# Minibinder design against a putative Se/S carrier protein-like domain (*Clostridium*)

The target is the putative Se/S carrier protein-like domain-containing protein from *Clostridium*; the sequence shown may be one domain of it.

Target: MISVQYYIVTFINTHEAIKAESEAKKVDMKFNVIPTPTQISKSCGISLKVDEENMPKIYELIEADKIVYKNIYYKNENNEIEVIK

Starting design: EPFLDADIDYTVAETRQMIRAVLRQSRMLRRYARENGLEKDPAMIRILRSLRRNYPEAMRYLRAKLAKDAAQ

Backbone model:
């Protein structure tokens, strides 16, 4: 009875979202581009959906200043979206 | 990876909202690409393709949900 859990990486603007997609693609990590969930406001309307297994690669890209994110959310097993960073 | 979570029972309203979001973002991104000369940018092409793939999945789910509700 366990819902699929994943992370949502949001961005301030479209430029940063496109850059992040490009960098994630370069490292061949698994991710999806999705419309930003409506519960999340004041962000670019596209986000990256990333599973837990691939989040270390996101953090590496952030630490290397290759991507700039606004927030990181987690969708928990109760289908609730929580802000993590 | 699928756009929709197979284990979630989305409502009709939620599914319609997801479809509208895909269409809205696709339109806005196509306009952004035109205004910034990015129509042939590989990342932009991949992003638009990814959003386009979400639409038929959401539509299939909506149709199934409406059929289930009508059979009540």
């Amino acid at each position: 009875m366990i819902s699929v859990q994943y992370y949502i990486v949001t961005f301030i603007n479209t430029h940063e979202a496109i850059k992040a997609e490009s960098e994630a693609k370069k490292v061949d990590m698994k991710f999806n581009v999705i419309p930003t969930p409506t519960q999340i406001s004041k962000s670019c309307g596209i986000s990256l959906k990333v599973d837990e297994e691939n989040m270390p690669k996101i953090y590496e890209l952030i630490e290397a200043d290759k991507i700039v994110y606004k927030n990181i959310y987690y969708k928990n097993e109760n289908n609730e979206i929580e802000v993590i960073k | 990876e699928p756009f929709l979570d197979a284990d979630i029972d989305y409502t009709v309203a939620e599914t319609r909202q997801m479809i509208r979001a895909v269409l809205r973002q696709s339109r806005m991104l196509r306009r952004y690409a035109r205004e910034n000369g990015l129509e042939k940018d590989p990342a932009m092409i991949r992003i638009l393709r990814s959003l386009r793939r979400n639409y038929p999945e959401a539509m299939r789910y909506l149709r199934a949900k409406l059929a289930k509700d009508a059979a009540q």

Structures and effects alike were computed, the effects from scores of the modelled interface, and none was measured by experiment.

## Helix 2, the N-terminal loop and helix 1

The first design carried S to Q at position 50 of the binder. It was compared with the template, meaning the best design so far, which here was the starting design. The substitution was computed to be strongly unfavorable. S50 sits in helix 2, where its short side chain hydrogen-bonded to the backbone of the target's V33. With Q50 the complex was no longer placed with confidence, so there are no new contacts to read. The longer side chain probably did not fit where the small serine had been. The template stayed as it was.

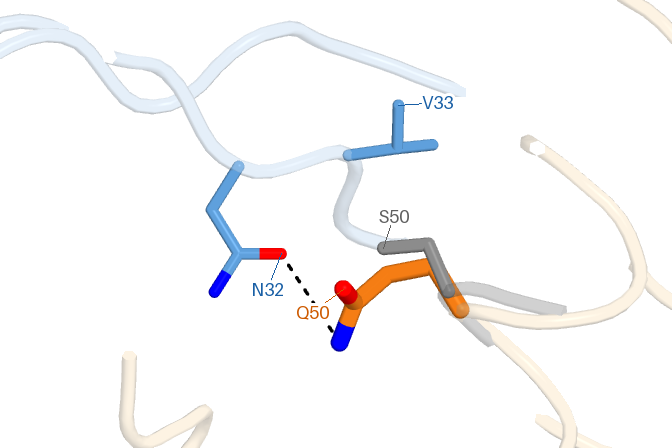
Close-up of S to Q at position 50, with target residues N32 and V33; the old side chain is gray, the new one orange and the target blue. These views use one predicted model apiece and draw its polar contacts as dashes; the text goes by what most predictions agree on, which may be fewer bonds.

The next design had I to M at position 8, and the prediction showed no real change. I8 lies in the binder's N-terminal loop and packed against the target's N79. M8 made only light contact with K75 and N79. Swapping one nonpolar side chain for another seems to matter little at this spot. The substitution was not carried forward.

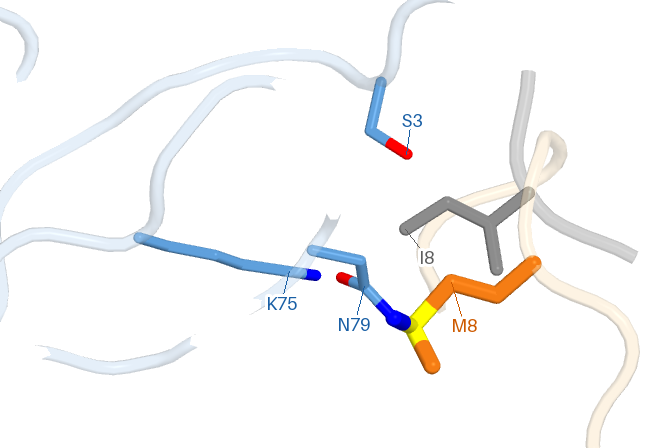
Close-up of I to M at position 8, with target residues S3, K75 and N79.

Q to M at position 25 left the design far behind the template in the prediction. Q25, in helix 1, packed against P35, G45 and I46 of the target. M25 is of similar length but lacks the polar amide, and the model found no reliable placement for the complex. This suggests that the polar end of the side chain was useful, although no hydrogen bond from Q25 was seen. The template was kept.

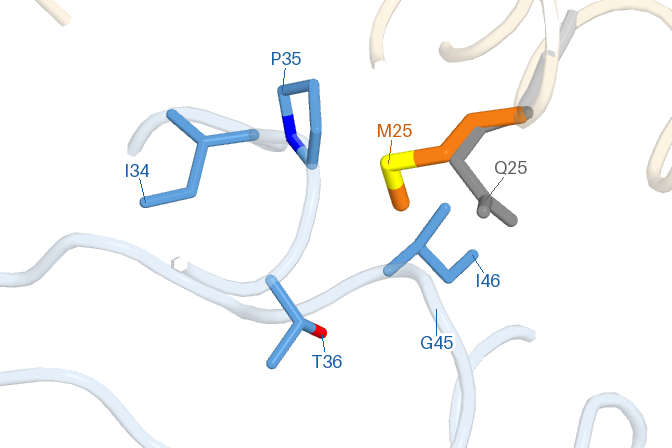
Close-up of Q to M at position 25, laid onto the template's pose, with target residues I34, P35, T36, G45 and I46.

With R to Q at position 46, the modelled interface deteriorated greatly. R46 is in helix 2, where it packed on the target's E21 and K25 and formed a salt bridge with E21. Glutamine is neutral and cannot form that salt bridge, which is the likely reason for the loss. Here too the complex had no trustworthy pose, and the substitution was dropped.

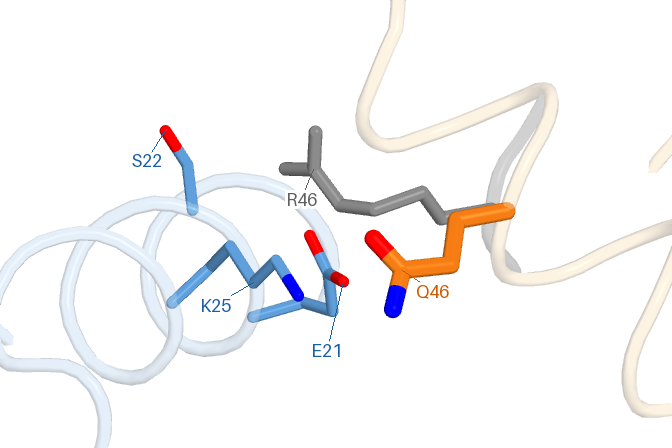
Close-up of R to Q at position 46, laid onto the template's pose, with target residues E21, S22 and K25.

## The loop beside K49 and the helix positions facing V33 and G45

Two substitutions came together in the following design: P to A at position 2 and I to V at position 8. The pair was computed to be favorable, and both became part of the template. P2 had only grazed the target's N32 and K49, whereas A2 made a backbone hydrogen bond to K49. V8 touched N79 more lightly than I8 had. Nearby in the loop, D5 gave up its packing on V4 and instead packed on Y6 and K75, with a hydrogen bond to Y6. In helix 1, A21 lost its contact with P35. The new hydrogen bonds may have helped, but neither substitution was modelled alone, so the gain cannot be assigned to one of them.

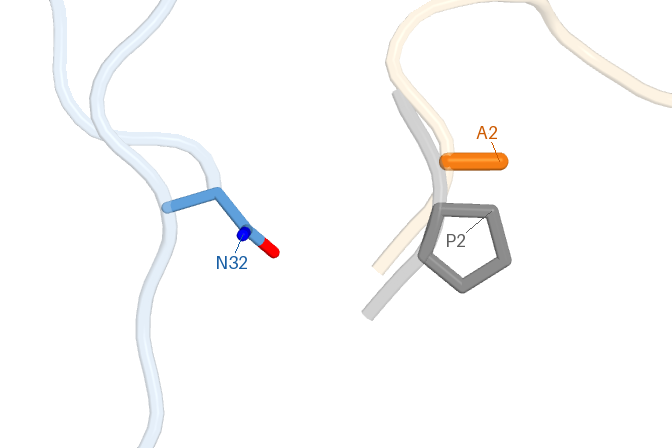
Close-up of P to A at position 2, with target residue N32.

S to Q at position 50 was then modelled again, on the new template, and again came out far behind. This time S50 had only slight contact with V33 and no hydrogen bond to lose. Q50 once more left the complex without a dependable pose. Losing a hydrogen bond therefore cannot be the whole explanation; the greater bulk of glutamine fits both results. The template did not change.

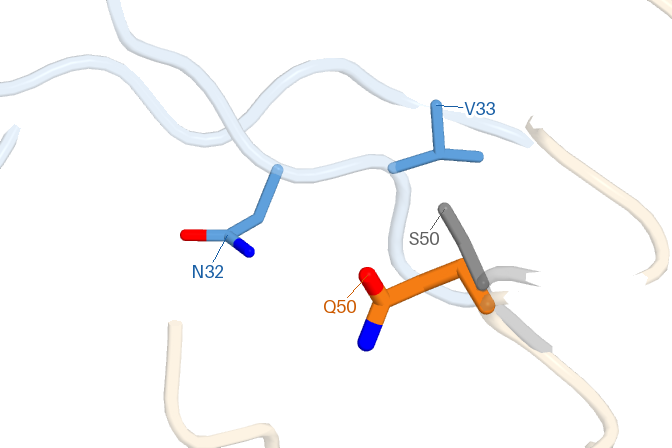
Close-up of S to Q at position 50, laid onto the template's pose, with target residues N32 and V33.

Q to E at position 25 made essentially no difference in the prediction. In this template Q25 packed on the target's G45 and I46, and E25 kept only the contact with G45. Elsewhere, the side chain of S50 regained its hydrogen bond to the backbone of V33. Glutamate is close to glutamine in size and is also polar, which may be why it was tolerated. The template kept Q25.

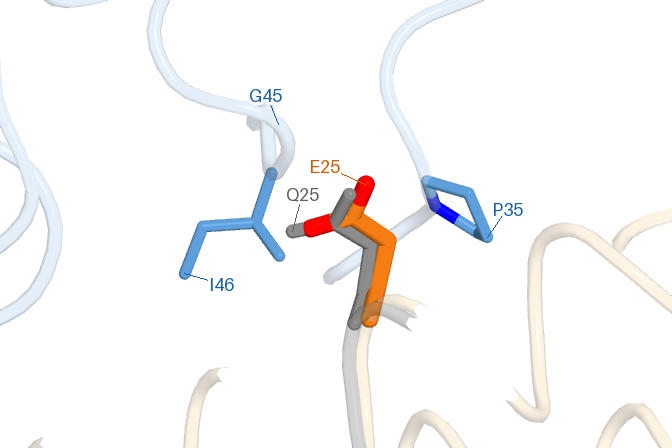
Close-up of Q to E at position 25, with target residues P35, G45 and I46.

The design with E to M at position 1 came out ahead in the prediction, and M1 was carried forward. E1, at the start of the loop, had packed on N32 with its negative charge close to that of the target's D51. M1 packed on K30, F31, K49, V50 and D51, and its backbone hydrogen-bonded to N32. Other contacts appeared as well: a backbone hydrogen bond from F3 to K49, and packing of A21 on P35 and of S50 on V33. Removing a repulsive charge and adding a nonpolar side chain probably both contributed.

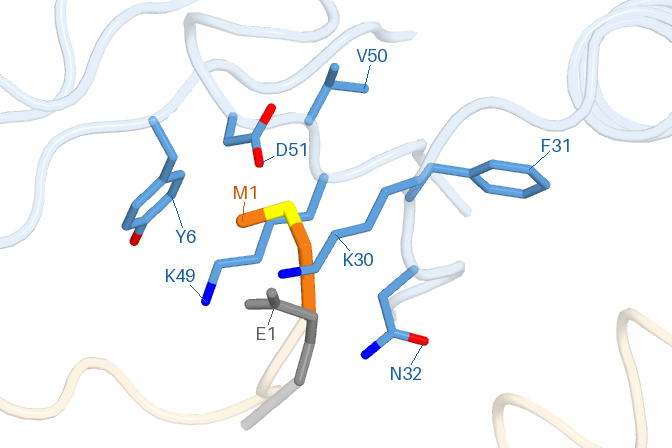
Close-up of E to M at position 1, with target residues Y6, K30, F31, N32, K49, V50 and D51.

## The helices over P35 and I46

A to L at position 21 was computed to be strongly unfavorable. A21 is a small helix 1 residue that packed on the target's P35. L21 kept that contact and added one with T38, yet M1 lost its packing on K30 and Q25 lost its packing on I46. The larger side chain probably disturbed the fit around it, so that more contact at one position did not mean a better interface. A21 stayed in the template.

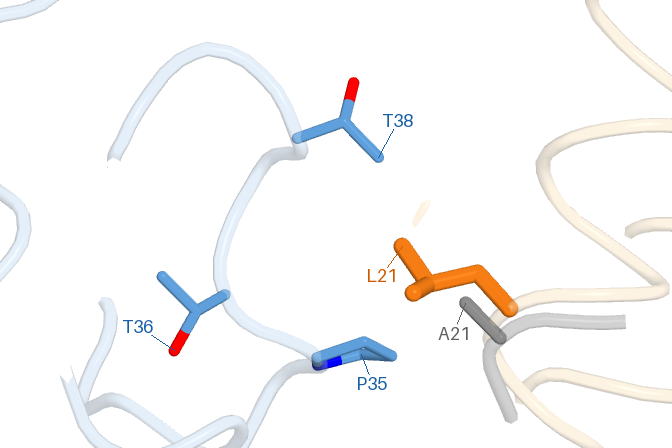
Close-up of A to L at position 21, with target residues P35, T36 and T38.

Q to E at position 25 was also modelled on the template that carried M1, and again the outcome was about level. Both Q25 and E25 packed on P35, G45 and I46 of the target. The added negative charge brought neither a new contact nor a visible penalty, in keeping with a position that accepts either polar side chain. Q25 was retained.

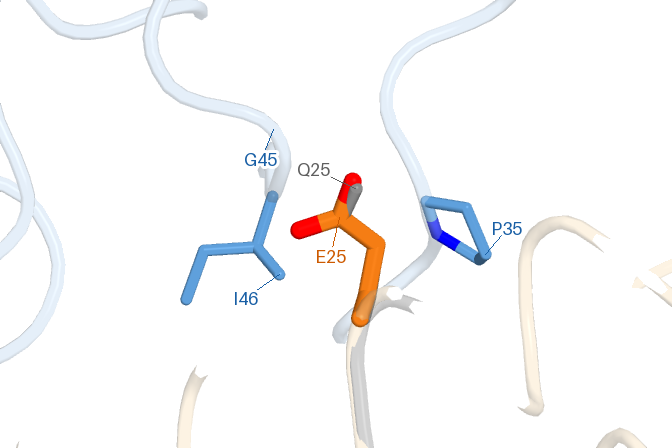
Close-up of Q to E at position 25 on the template carrying M1, with target residues P35, G45 and I46.

With L to I at position 51, the modelled interface became much worse. L51, in helix 2, packed on the target's I34 and P35. I51 is equally nonpolar but had no lasting contact with the target. M1 lost K30, Q25 lost G45 and I47 lost I46, while the side chain of Q25 gained a hydrogen bond to the backbone of G45. The two side chains have the same number of atoms, so the branched shape of isoleucine is the likelier problem. The template stayed unchanged.

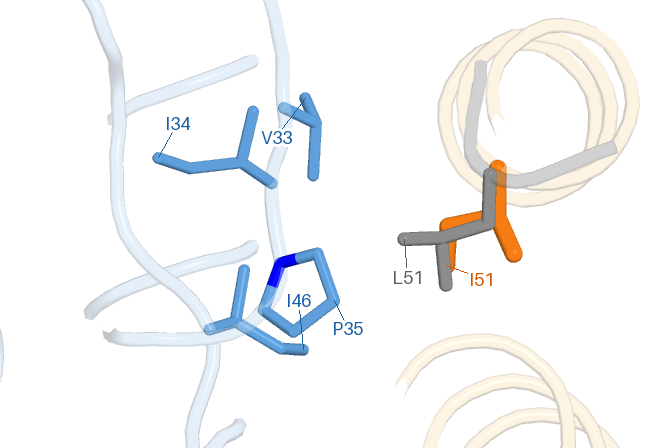
Close-up of L to I at position 51, with target residues V33, I34, P35 and I46.

I to K at position 47 put the design far behind the template. I47 sits in helix 2 and packed among I18, E21, V33 and I46 of the target. K47 left the complex with no pose that could be trusted. A charged side chain is probably a poor match for surroundings that are mostly nonpolar, even with E21 close by. I47 was kept.

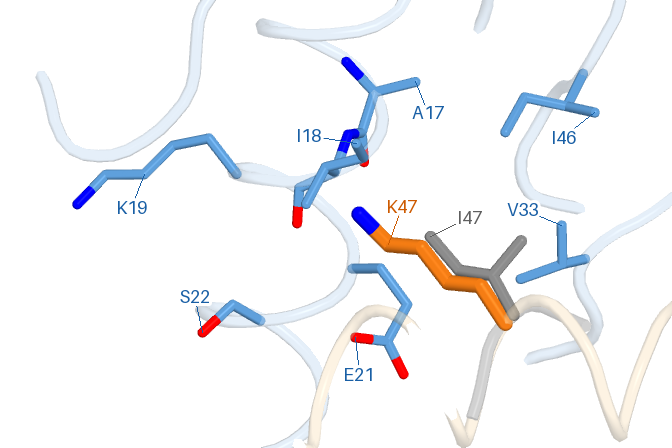
Close-up of I to K at position 47, laid onto the template's pose, with target residues A17, I18, K19, E21, S22, V33 and I46.

## Farther along helix 2

P to I at position 56 was computed to be favorable, and I56 joined the template. Neither P56 nor I56 had a steady contact with the target, and the only listed change was that L51 lost its packing on I34. The contacts do not explain this improvement.

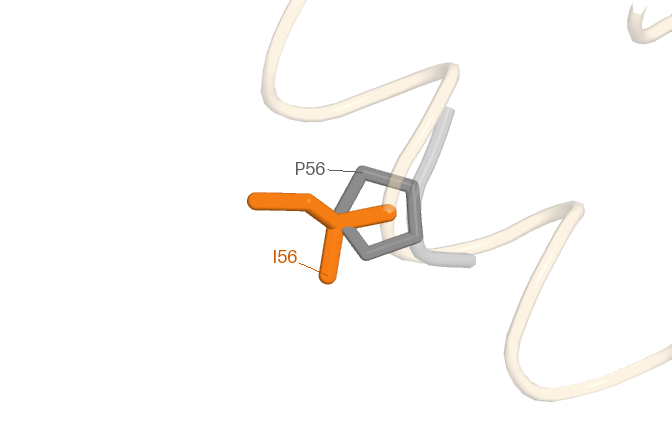
Close-up of P to I at position 56, where no target residue is close enough to be drawn.

L to H at position 51 was strongly unfavorable in the prediction. In this template L51 packed on the target's P35. With H51 the model did not arrive at a confident complex. Histidine is more polar than leucine, which probably suits a nonpolar contact less well. The template kept L51.

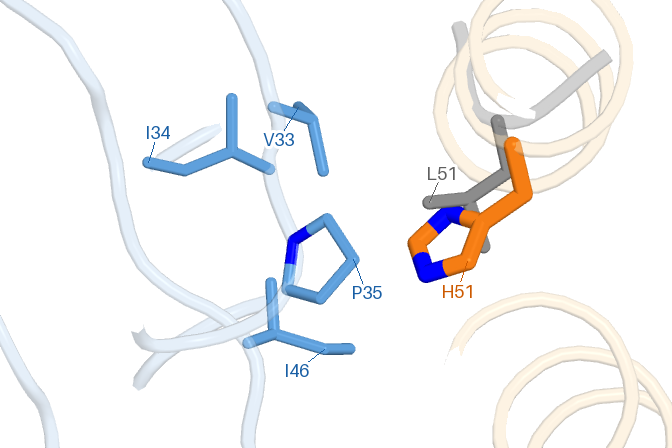
Close-up of L to H at position 51, with target residues V33, I34, P35 and I46.

## Helix 1 around T14 and I18, and the F3 loop

For Y to R at position 32, the modelled interface deteriorated sharply. Y32, in helix 1, packed on T14 and I18 of the target. R32 kept T14 but lost I18, while R24 and Q25 of the binder picked up contacts with C44. Arginine is charged and has no aromatic ring, which likely makes it a weaker partner for I18. The substitution was not kept.

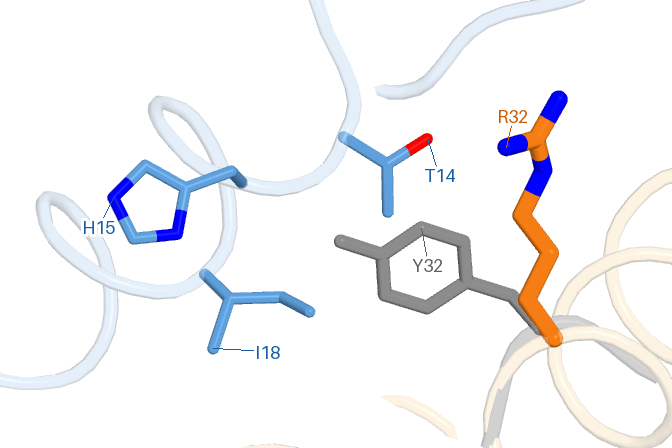
Close-up of Y to R at position 32, with target residues T14, H15 and I18.

Y to F at position 32 also came out far behind. F32 kept the packing on T14 and I18 and even added H15. Phenylalanine differs from tyrosine only in lacking the hydroxyl group, so that group appears to matter, but no hydrogen bond from it was seen and the contacts leave its role open. Y32 remained in the template.

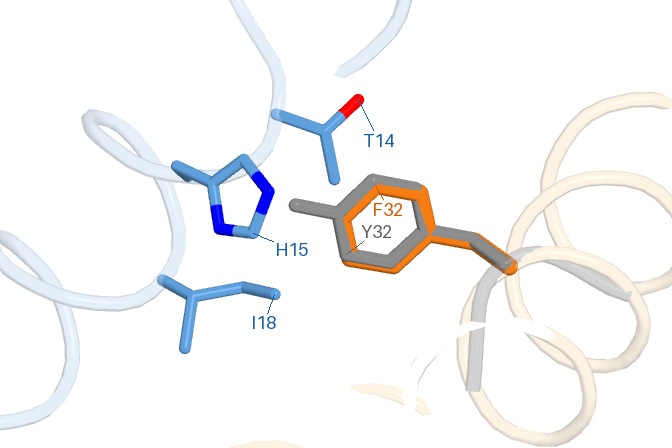
Close-up of Y to F at position 32, with target residues T14, H15 and I18.

F to L at position 3 and Q to Y at position 25 were modelled together, and the pair was computed to be strongly unfavorable. The binder settled in a different pose. F3 had packed on the target's I34 and P35 with a backbone hydrogen bond to K49; L3 instead packed on T14 and H15, with a backbone hydrogen bond to H15. Y25 packed on T14, I18, E21, V33 and I46 and hydrogen-bonded to E21. These many contacts did not make up for the lost arrangement, and the blame cannot be divided between the two substitutions. The template was left as it stood.

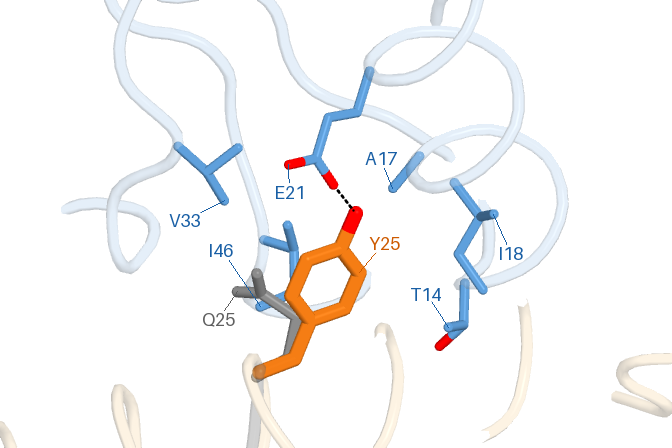
Close-up of Q to Y at position 25, with the old binder laid onto the new pose and target residues T14, A17, I18, E21, V33 and I46.

## The best design

The best design overall was the template carrying M1, A2, V8 and I56. It was predicted to be far better than the starting design, with a confident modelled interface.

Best design: MAFLDADVDYTVAETRQMIRAVLRQSRMLRRYARENGLEKDPAMIRILRSLRRNYIEAMRYLRAKLAKDAAQ

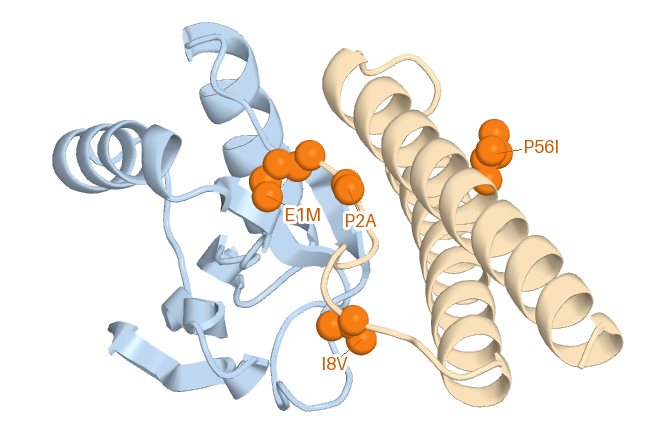
The whole complex of the best design, target pale blue and binder pale orange, with the side chains that differ from the starting design as orange spheres.

## What this target wants from a binder

The predictions favor a nonpolar core in helix 2. I47 sits among I18, E21, V33 and I46 of the target, and L51 rests on P35. Lysine at 47 and histidine at 51 were both costly, and so was isoleucine at 51, so shape counts there as well as polarity. Beside this core, R46 pairs with E21, and a positive charge looks worth keeping. Position 50 favors a small residue such as serine over glutamine.

In helix 1, a small residue is favored at 21, next to P35. Position 25 accepts glutamine or glutamate, while methionine was unfavorable; tyrosine there was modelled only together with a change at F3, so its own effect is unknown. Position 32 favors tyrosine, with both its ring and its hydroxyl.

In the loop, a nonpolar residue at position 1 is favored over a negative charge near D51. Farther along, D5 and D7 form salt bridges with the target's lysines, D5 with K49 and K75 and D7 with K75, though neither aspartate was varied. Alanine at 2 and valine at 8 were favorable as a pair, with their separate shares unknown. Isoleucine at 56 was favorable for reasons the contacts do not show.

What to avoid, on these predictions, is extra bulk at 21 or 50, charge at 47, and the loss of the positive charge at 46. A longer list of contacts is not a reliable guide: leucine at 21 and phenylalanine at 32 each touched more of the target locally and still came out far behind.